Client: What is the target, and where does the antibody sit?

Consultant: It is a dodecin domain-containing protein from Natronococcus. The site spans several strands and an adjoining helix. Every structure and binding verdict here comes from prediction, not measurement.

Client: The target sequence is MTAVKVIRVMGTSDESWEDAAHEAFREASQSVDDISGVNVEKWTADVEDGEIIEYKVTTEIAFPVQH

The starting antibody Fv is VH: EVQLVESGGGLVQPGGSLRLSCAASEISISGYLMRWVRQAPGKGLEWVSDINYKGRKKYADSVKGRFSISRDNSKNTMYLQMSDLRAEDTAVYYCARATAIGGYTSDVWGQGTTVTVSS VL: DIQMTQSPASLSASVGDRVTISCQASQDIYDDLNWYQHKPGRAPKLLIFDATSLHTGVPSRFSGSGSGTHFTLTISSLQPEDIATYYCLQVDHYRLTFGGGTKVEIK

How do we refer to residues?

Consultant: H: marks the heavy chain and L: the light chain, each numbered sequentially; target residues have no prefix. Each trial is compared with the parent, the best design so far.

Client: What happens with proline in place of H:Gly31 and phenylalanine in place of H:Tyr32?

Consultant: The pair is predicted to be harmless, with no real gain. The proline keeps glycine's backbone hydrogen bond to Arg26 and trades the one to Gln30 for packing. The phenylalanine loses tyrosine's contact with Gln30. The parent stays.

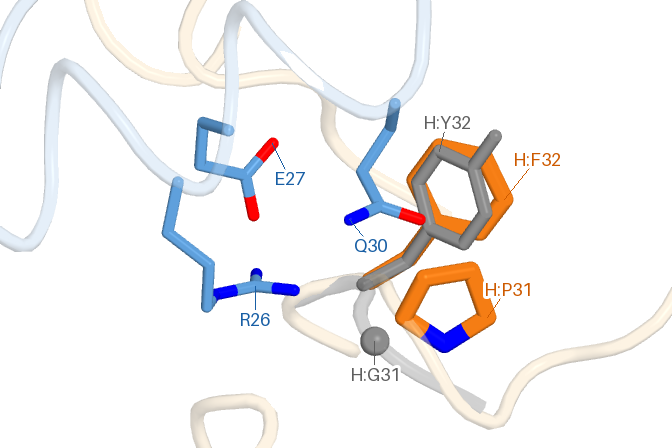
Proline at H:31 and phenylalanine at H:32 near Arg26 and Gln30, with old side chains gray, new ones orange and target residues blue. In every panel, a dashed line is a polar contact in that particular model; only those that persist from model to model count as bonds in the text.

Client: And alanine in place of H:Tyr53, with tyrosine in place of H:Lys54?

Consultant: The calculation disfavors them. In CDR-H2, alanine gives up the ring's packing on Glu23 and Arg26. The new tyrosine hydrogen-bonds to Glu23, but lysine's salt bridge to Asp19 goes. The pose shifts and H:Gly31 loses its hydrogen bonds, suggesting a looser hold on the helix.

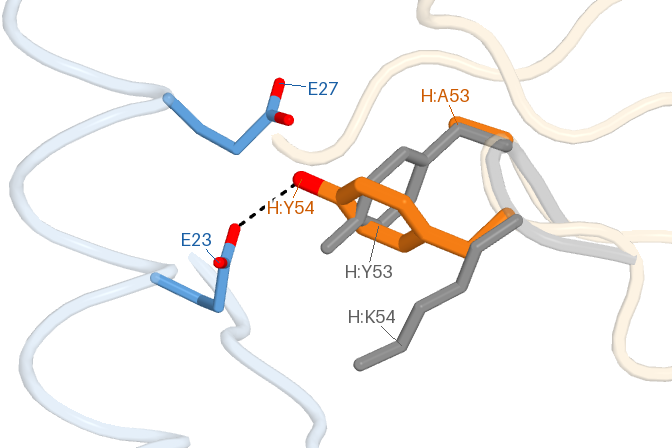
Alanine at H:53 and tyrosine at H:54 near Glu23 and Glu27, with the old binder laid onto the new pose.

Client: What about tyrosine in place of H:Arg56 and glutamate in place of L:Asp32?

Consultant: That is computed to be very unfavorable. Arginine offers a salt bridge to Glu54 and a hydrogen bond to Thr12; tyrosine loses both, though it contacts Asp14 and the Ile53 backbone. The glutamate keeps the Lys42 salt bridge and adds one to Arg8, so I suspect the lost positive charge.

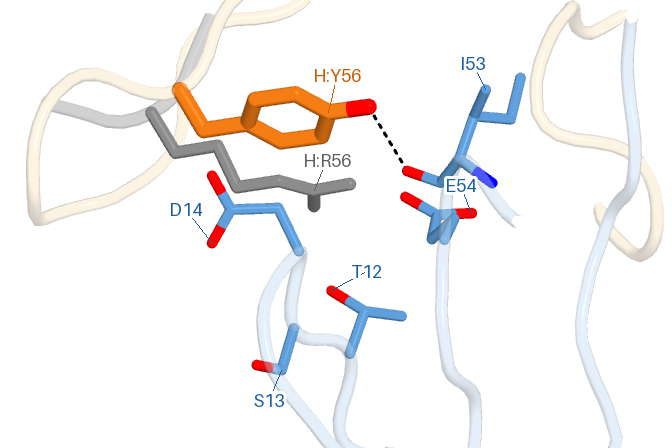
Tyrosine at H:56 with Thr12, Asp14, Ile53 and Glu54.

Client: Suppose we put aspartate in place of H:Tyr104 and isoleucine in place of L:Tyr30?

Consultant: The prediction is that they are harmful. Isoleucine still rests against Lys42, but aspartate loses tyrosine's packing on Met10. A short, charged side chain is probably a poor cover for methionine.

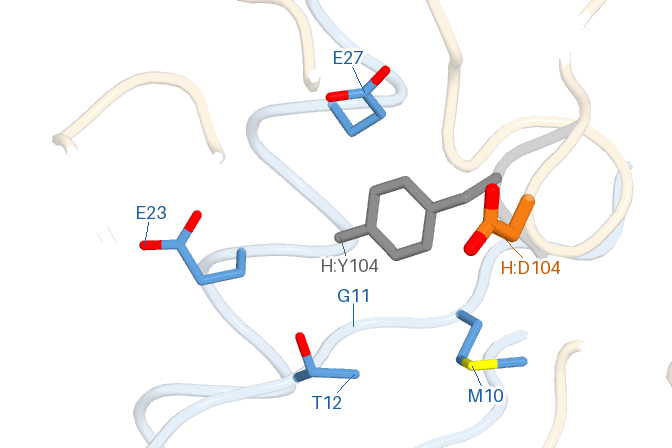
Aspartate at H:104 with Met10, Thr12 and Glu27.

Client: How does lysine in place of L:Asp50 fare, with leucine in place of L:Tyr94?

Consultant: It is strongly disfavored by the calculation, which finds no reliable pose. In the parent, the tyrosine lies against Asp46, Ile53 and Glu54, while the aspartate grazes Arg8. Losing the ring or bringing a positive charge near Arg8 could each hurt, but there are no new contacts to judge by.

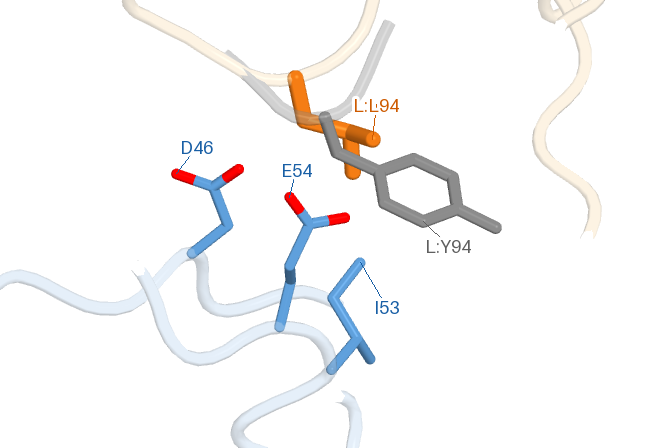
Leucine at L:94 with Asp46, Ile53 and Glu54.

Client: Take glutamate in place of H:Tyr53, together with tyrosine in place of H:Arg56.

Consultant: This trial is predicted to be very harmful. Glutamate abandons Glu23 and Arg26, and tyrosine merely packs on Ile53, without arginine's salt bridge. The pose moves, and H:Lys54 loses Asp19. Making CDR-H2 more negative probably suits this acidic patch badly.

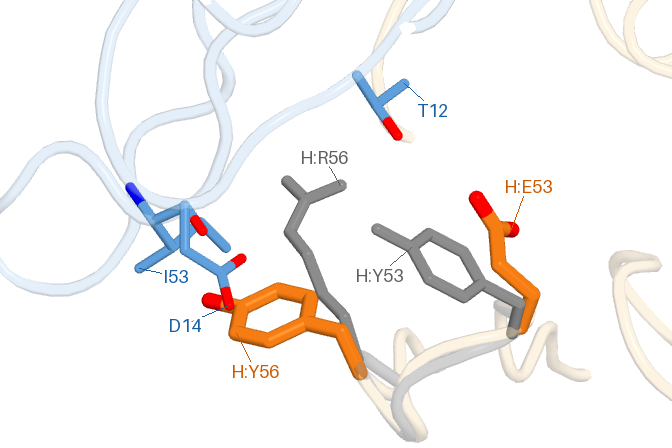
Glutamate at H:53 and tyrosine at H:56 near Thr12, Asp14 and Ile53, with the old binder laid onto the new pose.

Client: What of asparagine in place of H:Gly103 and phenylalanine in place of H:Tyr104?

Consultant: They are computed to be unfavorable. Asparagine packs on Met10, which glycine only brushes, and phenylalanine keeps Met10 while adding Thr12. However, the pose shifts, costing H:Gly31 its hydrogen bonds and H:Tyr53 its packing on Glu23. The local gains seem to come at the helix's expense.

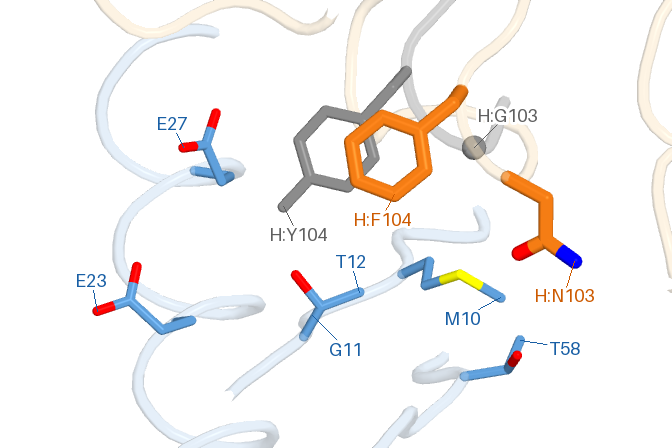
Asparagine at H:103 and phenylalanine at H:104 near Met10 and Thr12.

Client: And glutamine in place of H:Lys58, with tyrosine in place of L:Asp50?

Consultant: The calculation favors this pair, and it becomes the parent. Glutamine holds Glu54 by a hydrogen bond instead of a salt bridge. Where aspartate scarcely reaches Arg8, tyrosine packs on both Arg8 and Thr58. Aromatic rings sit well against arginine, which may outweigh the salt bridges lost elsewhere, to Asp19 and Lys42, though neither mutation is tested alone.

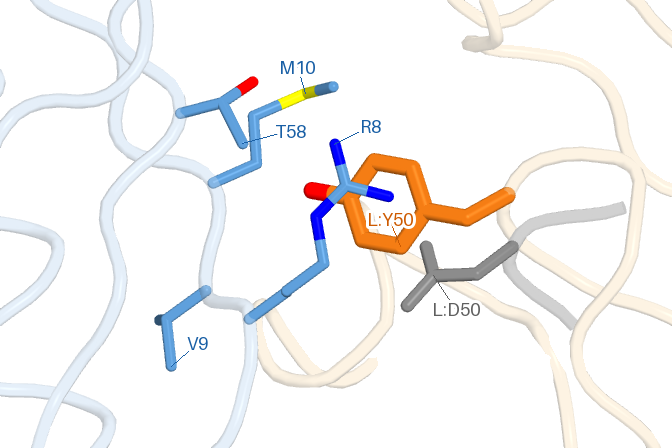
Tyrosine at L:50 with Arg8, Met10 and Thr58.

Client: From there, what about phenylalanine in place of H:Tyr104 and asparagine in place of L:Tyr50?

Consultant: The result is computed to be highly unfavorable. Phenylalanine still covers Met10, but asparagine loses Thr58 and hardly meets Arg8. That supports the value of the L:50 ring, although the missing H:104 hydroxyl may matter too.

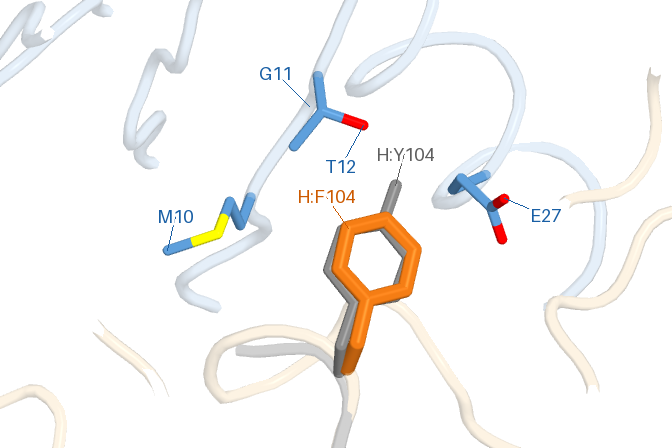
Phenylalanine at H:104 with Met10, Gly11 and Thr12.

Client: How about histidine in place of H:Tyr32 and alanine in place of L:Tyr30?

Consultant: Together they are predicted to be harmful. Position H:32 is marginal with either ring. Alanine, however, gives up tyrosine's packing on Lys42 and Thr44, which looks like the greater loss.

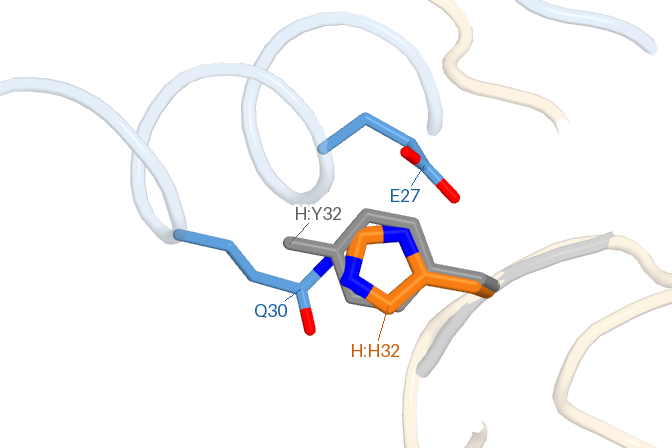
Histidine at H:32 near Glu27 and Gln30.

Client: What does leucine in place of H:Gly31 do, with arginine in place of H:Thr99?

Consultant: The combination is predicted to be helpful and is carried forward. Leucine keeps the backbone bond to Arg26 and swaps the Gln30 bond for packing. Arginine, like threonine, only skims Glu27, though its charge may suit it. Elsewhere, H:Tyr32 packs on Glu27 and H:Lys54 regains Asp19. Proline also packed on Gln30 in a trial with no gain, so that contact may not be the explanation.

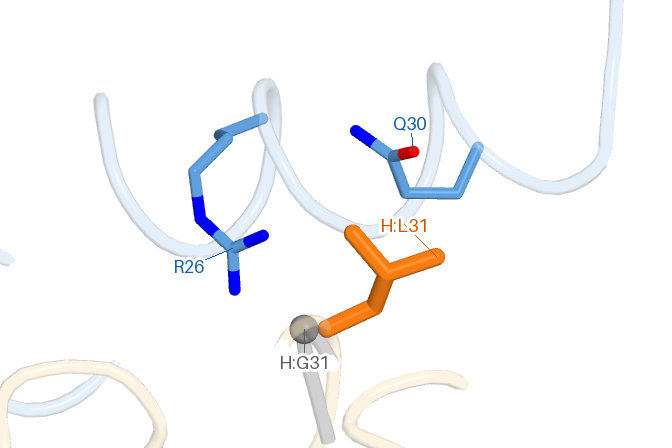
Leucine at H:31 with Arg26 and Gln30.

Client: Consider histidine in place of H:Ala100 and glutamine in place of H:Ile101.

Consultant: The calculation strongly disfavors them. Histidine keeps alanine's backbone bond to Met10 and adds contacts, including Glu23. But glutamine loses isoleucine's hydrophobic packing on Ile7, and hydrogen bonds from H:Tyr53 to Glu23 and H:Tyr104 to the Met10 backbone disappear. Crowding and lost packing are both plausible causes.

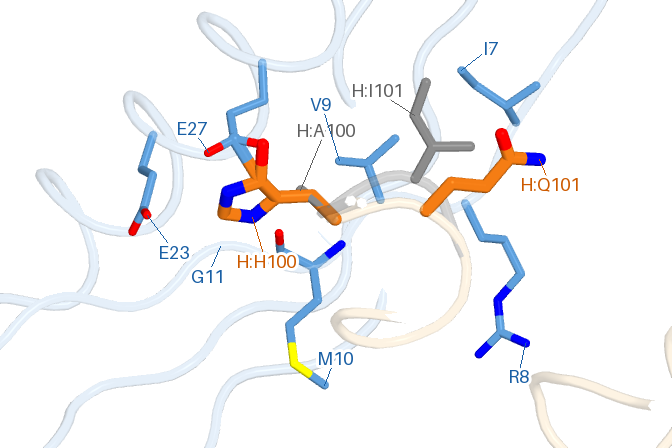
Histidine at H:100 and glutamine at H:101 with Ile7, Met10, Glu23 and Glu27.

Client: And valine in place of H:Ala100, with lysine in place of L:His93?

Consultant: Those are predicted to be very harmful. Valine retains alanine's bonds and adds packing on Val9 and Met10, while lysine turns packing on Asp46 into a salt bridge. These contacts do not explain the drop. A possible clue is that H:Tyr104 again loses its Met10 bond, and L:Tyr94 loses one to Glu48.

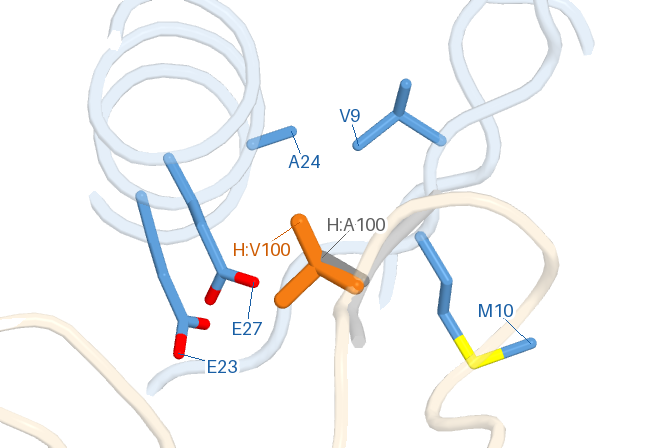
Valine at H:100 with Val9, Met10 and Glu27.

Client: What about proline in place of H:Arg99 and asparagine in place of H:Ala100?

Consultant: They are computed to be markedly unfavorable. Proline loses the faint Glu27 contact. Asparagine still bonds to Met10, but no longer to Glu27. H:Leu31 lets go of Arg26, and the H:Tyr104 bond breaks once more. That break accompanies every larger residue tried at H:100, suggesting limited room, although each comes with another mutation.

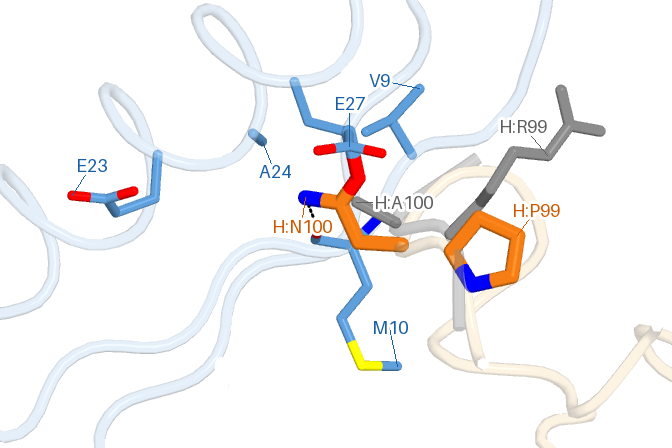
Proline at H:99 and asparagine at H:100 near Met10 and Glu27.

Client: How do serine in place of H:Gly102 and leucine in place of L:Tyr30 fare?

Consultant: They are heavily disfavored by the calculation. Leucine maintains packing on Lys42, but serine loses glycine's backbone-to-backbone hydrogen bond with Arg8. The loop may need a conformation that glycine adopts more easily.

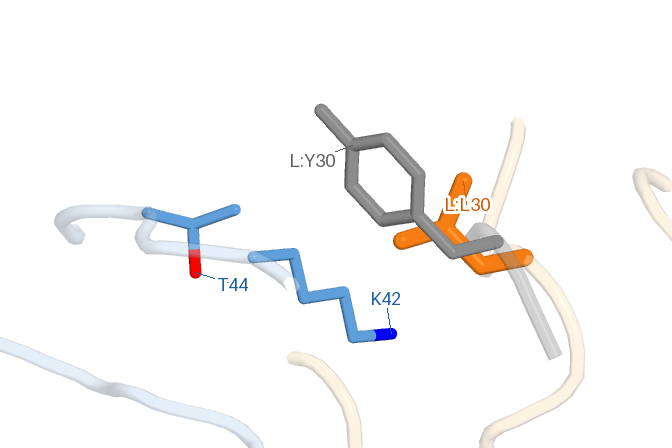
Leucine at L:30 with Lys42 and Thr44.

Client: Which design is best overall?

Consultant: The one carrying H:Leu31, H:Gln58, H:Arg99 and L:Tyr50. It is predicted to bind far better than the start, with moderate confidence in the interface. Its sequence is VH: EVQLVESGGGLVQPGGSLRLSCAASEISISLYLMRWVRQAPGKGLEWVSDINYKGRKQYADSVKGRFSISRDNSKNTMYLQMSDLRAEDTAVYYCARARAIGGYTSDVWGQGTTVTVSS VL: DIQMTQSPASLSASVGDRVTISCQASQDIYDDLNWYQHKPGRAPKLLIFYATSLHTGVPSRFSGSGSGTHFTLTISSLQPEDIATYYCLQVDHYRLTFGGGTKVEIK

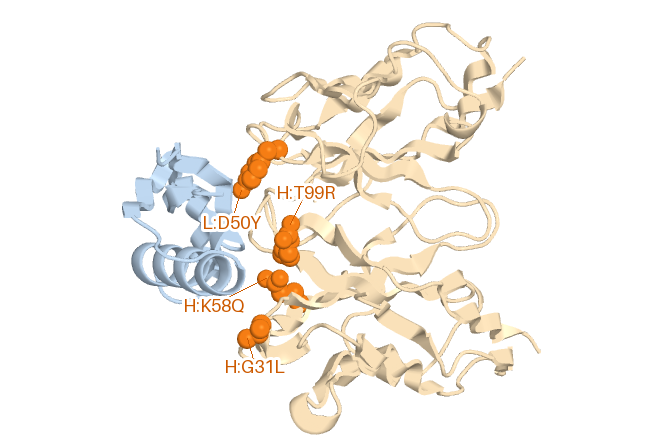
The final complex, with the target pale blue, the binder pale orange and side chains that differ from the start as orange spheres.

Client: So what does this target want from a binder?

Consultant: With the caveat that all mutations come in pairs, the predictions favor a CDR-H3 bonded to the backbone of Arg8 and Met10: small alanine at H:100, hydrophobic isoleucine at H:101 against Ile7, glycine at H:102, and tyrosine at H:104 over Met10.

Around that core, they favor tyrosines at H:53 on the helix, L:50 on Arg8 and Thr58, L:30 on Lys42, and L:94 on Asp46 and Ile53. Positive H:Lys54 and H:Arg56 complement Asp19 and Glu54, while neutral glutamine serves at H:58. Leucine at H:31 and arginine at H:99 are favored together.

They argue against enlarging H:100 or H:102, removing those tyrosines, or stripping the charge from H:56. Extra contacts at a mutated residue often bring no predicted benefit when neighboring hydrogen bonds are lost.